The starting design is a nanobody modelled against thymidylate kinase, with all three CDR loops and part of its framework touching the enzyme.

Target sequence: MNKPASFFITFEGLDGCGKTLQSKRLHEYLKSADRKVLLLHEPGSTPLGEEISRLVKWHNTTDLSPITELFLFNASRAQLVQDTIKPALAEGSIVIVDRFTDSTLVYQGYGRGLDLELIRQVNDIALQGCQADLSILLDIPLEVANLRRKKTSDRFESEKSAFHRKLRAGYLELAENEPERWMVIDGTLEVDIITSIITEKVTLLLETTEE

Starting nanobody: QVQLQESGGGLVAAGGSLRLSCAASGNTEVIAYTGWYRQAPGKERELVASIDFLGSPAYADSVKGRFTISRDNAKNTVYLAMASLKPEDTAVYYCAAGEELPGYGRLGDPDAYDYWGQGTQVTVSS

Residues are numbered sequentially along each chain, not by an antibody scheme. CDR1 lies against the target helix carrying Thr20, Leu21, Lys24 and Arg25. CDR2 covers the target's Leu39 and His41 and reaches its Glu50, while the framework rests on its Trp58. CDR3 spreads from target Gly16 and Lys19 to Lys57, Tyr107 and Lys151. All structures and changes in binding here come from computation rather than experiment. Each mutant is compared with the baseline, the best design so far.

What does Asp111Gln in CDR3 do? It is predicted to be tolerated, and the baseline stays. The aspartate rests against target Lys151 and hydrogen-bonds to it through the backbone, whereas glutamine only grazes target Thr152 and Lys160. The Lys151 contact therefore seems dispensable.

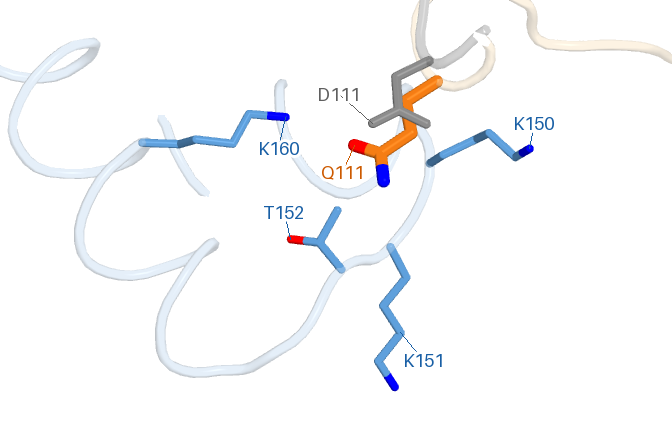
Asp111Gln near target Lys151, Thr152 and Lys160, with the old side chain gray, the new one orange and target residues blue. Each close-up shows one of several predicted models, with close polar atoms joined by dashes; the text counts only contacts that most of the models share.

How does Ser56Ala in CDR2 fare? It ties with the baseline in silico and is not kept. Serine hydrogen-bonds to target Glu50, while alanine, lacking the hydroxyl, simply sits against it. That bond apparently adds little, perhaps because water can satisfy the same groups.

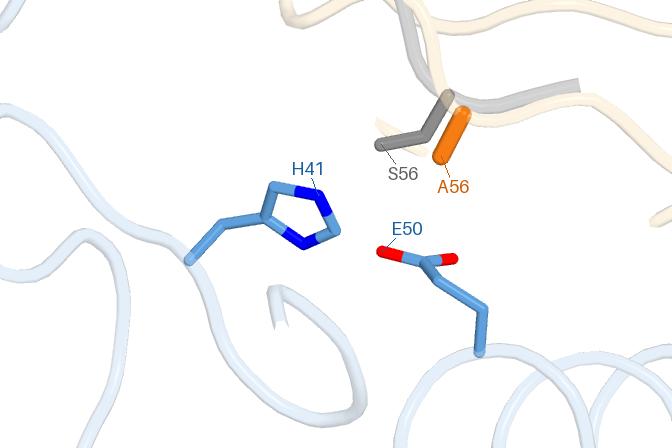
Ser56Ala beside target His41 and Glu50.

What follows from Glu29Asp in CDR1? The mutant is a poorer predicted binder and is dropped. Glutamate lies against target Leu21 and forms a salt bridge with Arg25. Aspartate loses both interactions, keeping the backbone hydrogen bond to target Lys24. The charge is unchanged, so the shorter reach is the likely cause.

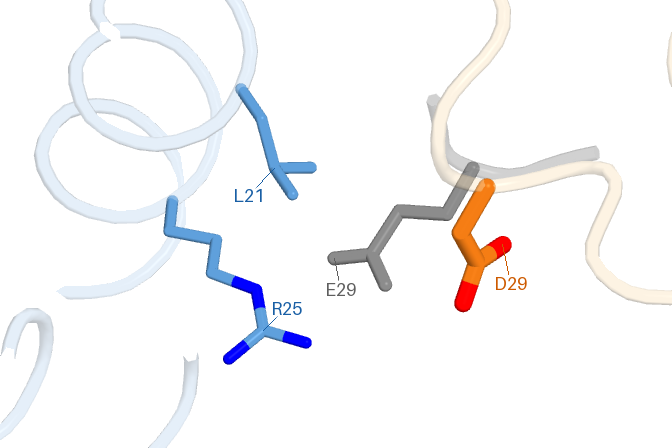
Glu29Asp with target Leu21 and Arg25.

What is the effect of Ser50Pro in CDR2? It is predicted to be harmless, but is not adopted. Proline settles against target Trp58, which serine hardly reaches. Elsewhere, binder Leu54 gains contacts while binder Glu100 and Leu101 lose their hydrogen bonds to target Thr20, so gains and losses may cancel.

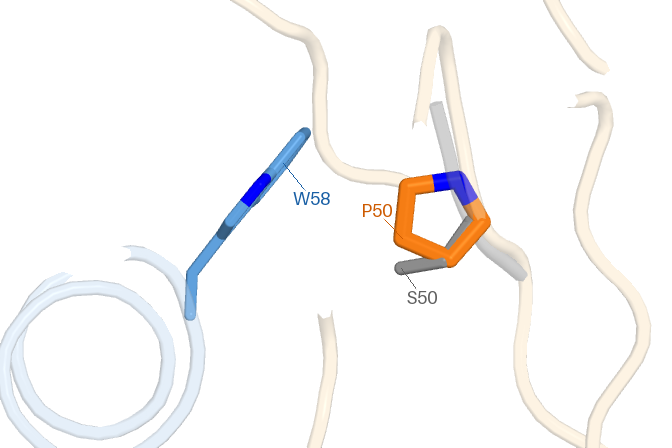
Ser50Pro next to target Trp58.

How does Glu100Trp in CDR3 compare? It underperforms in silico and is discarded. Glutamate hydrogen-bonds to target Thr20 and the backbone of Gly18 and Lys19, and pairs with the charge of that lysine. Tryptophan trades all this for contact with target Asp15. A bulky, neutral ring is probably a poor substitute where backbone amides and a lysine surround a carboxylate.

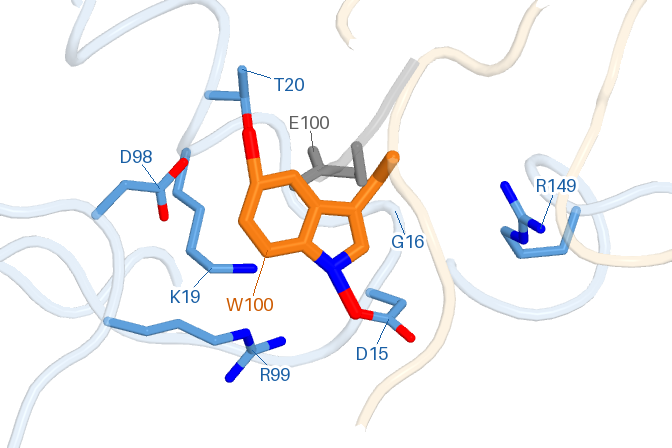
Glu100Trp among target Asp15, Gly16, Lys19 and Thr20.

What happens with Ser56Trp in CDR2? The substitution is predicted to be advantageous, and this mutant becomes the baseline. In place of serine's hydrogen bond to target Glu50, the indole lies across target Ser45, Thr46, Pro47 and Glu50. Binder Leu54 also gains contact with target Leu40 and His41. Covering this broader surface plausibly outweighs the contacts lost by binder Ala32 and Glu100.

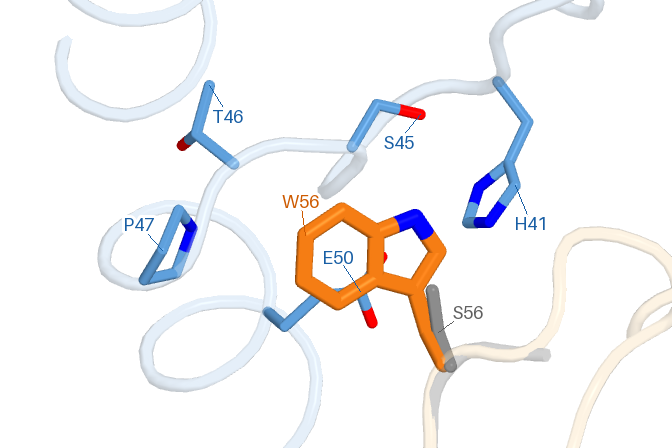
Ser56Trp with target Ser45, Thr46, Pro47 and Glu50.

What does Leu54Phe in CDR2 bring? Predicted binding is about the same, so leucine stays. Both side chains lie on the target strand at Leu39, Leu40 and His41. This patch appears to accept either an aliphatic or an aromatic hydrophobe, without rewarding the extra size.

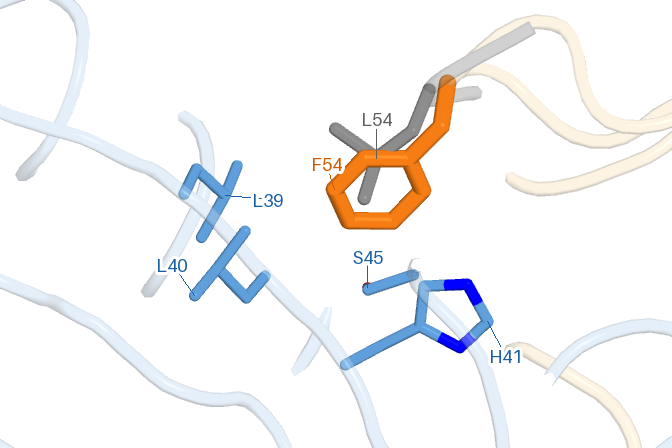
Leu54Phe beside target Leu39, Leu40 and His41.

How does the design respond to Trp56Asn in CDR2? The change is predicted to be damaging, and tryptophan is retained. Asparagine touches and hydrogen-bonds to target Glu50 but gives up Ser45, Thr46 and Pro47. Together with the serine and alanine results, this suggests that coverage matters more here than a polar bond.

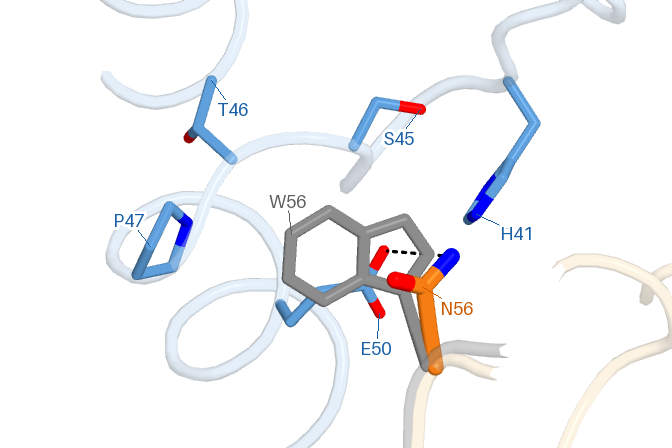
Trp56Asn with target Ser45, Thr46, Pro47 and Glu50.

What comes of Asp52Thr in CDR2? It is neutral in silico, leaving the baseline unchanged. Aspartate hydrogen-bonds to target His41 but sits near the negative charge of target Glu50. Threonine is uncharged and only brushes the histidine, so relief from repulsion may offset the lost bond.

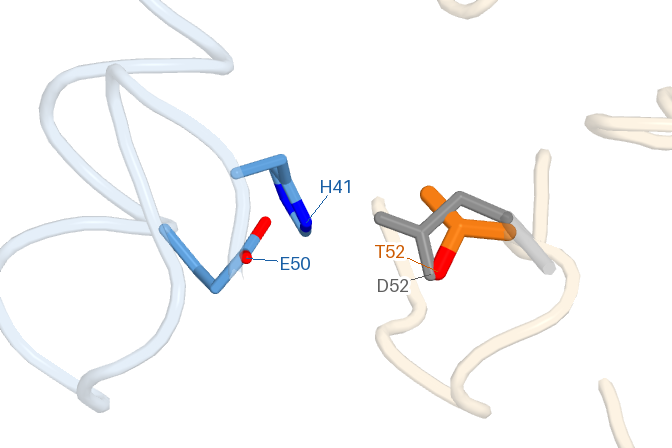
Asp52Thr near target His41 and Glu50.

How does Arg106Tyr in CDR3 perform? The mutant is a better predicted binder and takes over as the baseline. Arginine scarcely meets target Lys57, whereas tyrosine lies along Lys57, His59, Asn60 and Thr61. Binder Gly103 also gains a backbone hydrogen bond to that lysine. The ring probably helps by fitting against this target loop, and removing a positive charge near the lysine may contribute.

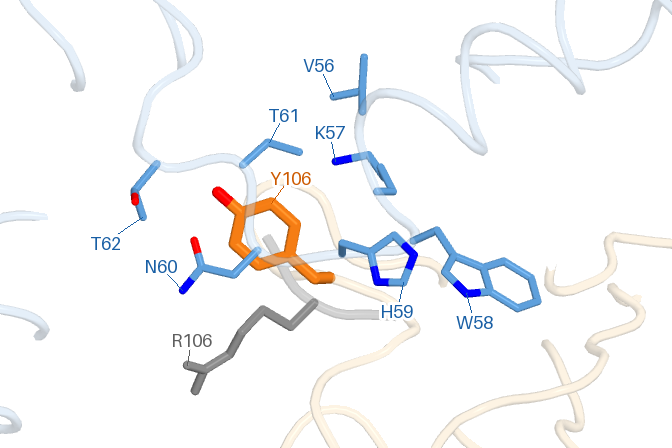
Arg106Tyr alongside target Lys57, His59, Asn60 and Thr61.

What does Leu54Arg in CDR2 do? It is predicted to be harmful and is set aside. Arginine touches and hydrogen-bonds to target His41 but loses leucine's contacts with target Leu39 and Leu40. Binder Asp52 also loses its hold on the histidine. Since phenylalanine is tolerated, the trouble is more likely polarity and charge than bulk alone.

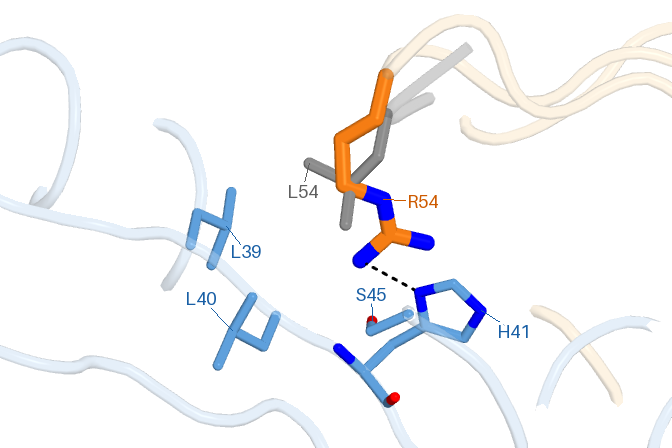
Leu54Arg beside target Leu39, Leu40 and His41.

Where does Asp52Ser in CDR2 stand? It is level with the baseline in silico, so aspartate remains. Serine preserves both the contact and the hydrogen bond with target His41 while removing the charge near target Glu50. As this brings no clear gain, the repulsion is probably mild, and the threonine result suggests the bond is not essential either.

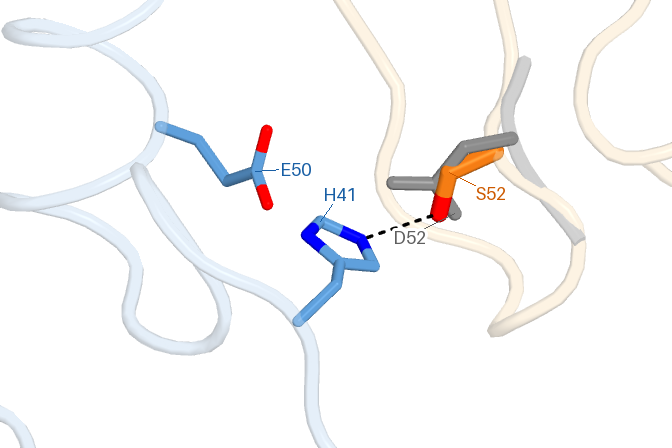
Asp52Ser near target His41 and Glu50.

What is the result of Tyr104Glu in CDR3? It outperforms the baseline in silico and is carried forward. Tyrosine in the baseline rests on target Tyr107 and Phe163, and glutamate does the same. Binder Glu29 gains packing against target Arg25 elsewhere, but the contacts do not clearly explain the improvement.

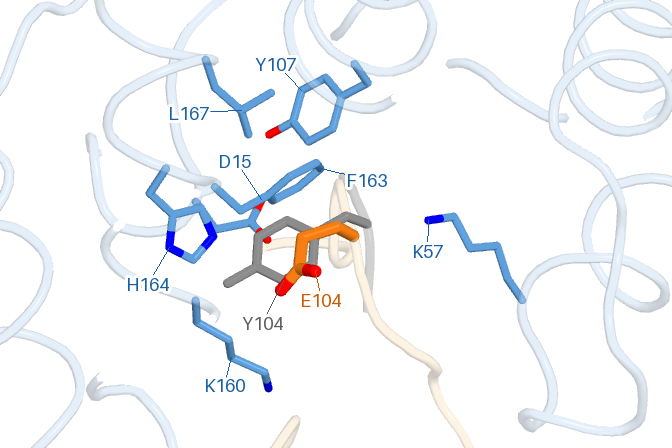
Tyr104Glu among target Lys57, Tyr107, Lys160 and Phe163.

How does Tyr106Phe in CDR3 turn out? The substitution is predicted to be tolerated, though tyrosine stays. In the current baseline, tyrosine contacts target Lys57, His59 and Asn60; phenylalanine keeps these and adds Val56. The ring, rather than the hydroxyl, seems to be what counts.

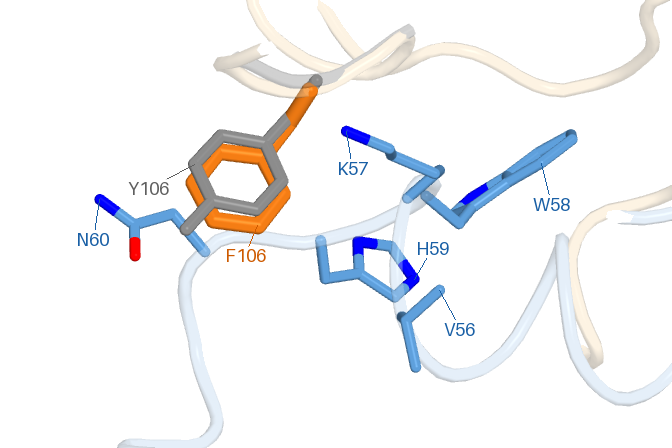
Tyr106Phe alongside target Val56, Lys57, His59 and Asn60.

What happens with Leu101Ala in CDR3? The mutant is a comparable predicted binder and does not replace the baseline. Leucine leans on target His41, while alanine loses that contact and just skims target Asp15. The leucine may be redundant because CDR2 also covers the histidine.

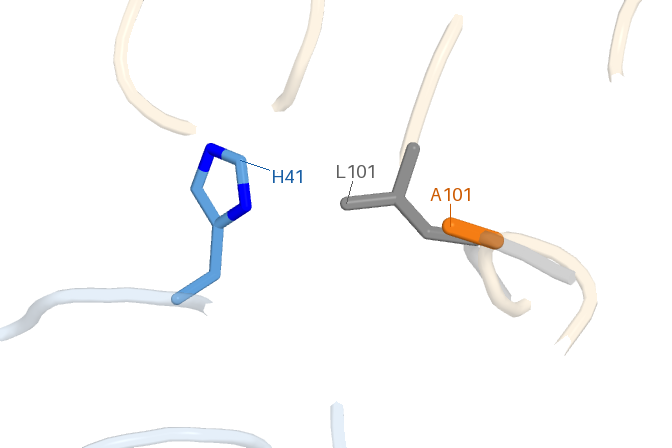
Leu101Ala with target His41.

What effect does Tyr59Leu in CDR2 have? It is predicted to be harmless, and the baseline holds. Neither side chain makes more than glancing contact with target Arg54 and Trp58, so there is probably little at the interface to gain or lose.

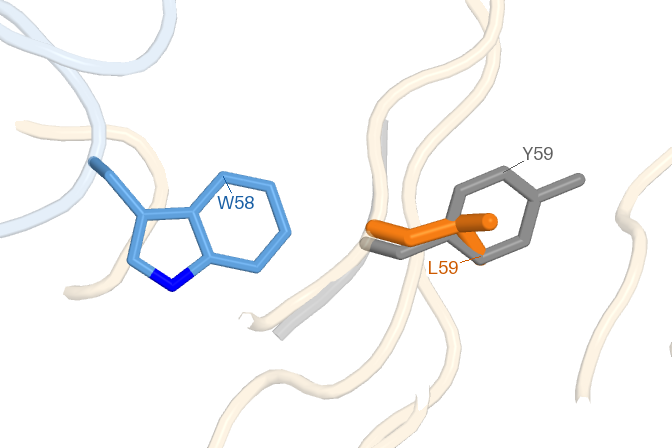
Tyr59Leu near target Trp58.

The best design overall is Ser56Trp/Tyr104Glu/Arg106Tyr, a far better predicted binder than the starting nanobody, with a confidently modelled interface.

Final nanobody: QVQLQESGGGLVAAGGSLRLSCAASGNTEVIAYTGWYRQAPGKERELVASIDFLGWPAYADSVKGRFTISRDNAKNTVYLAMASLKPEDTAVYYCAAGEELPGEGYLGDPDAYDYWGQGTQVTVSS

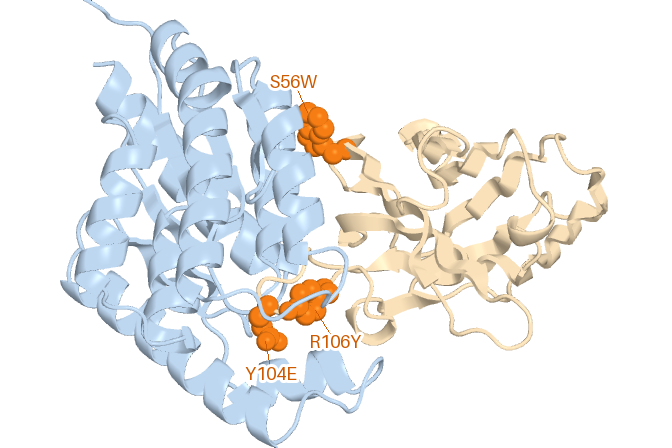
The final complex, with the target pale blue, the binder pale orange and the Ser56Trp/Tyr104Glu/Arg106Tyr side chains as orange spheres.

For this target, the predictions favor broad aromatic contacts combined with well-placed glutamates. Binder position 56 does best with tryptophan across target Ser45 to Pro47 and Glu50, and position 106 with tyrosine or phenylalanine along target Lys57, His59 and Asn60. Position 54 prefers a hydrophobe on the target's Leu39 to His41 strand. Glutamate is favored at 29, where it reaches target Arg25; at 100, where it hydrogen-bonds to the target backbone between Gly16 and Thr20; and, for unclear reasons, at 104. Binder positions 50, 52, 59, 101 and 111 tolerate the substitutions tried. The predictions argue against a shorter acid at 29, arginine at 54, a small side chain at 56, tryptophan at 100 and arginine at 106.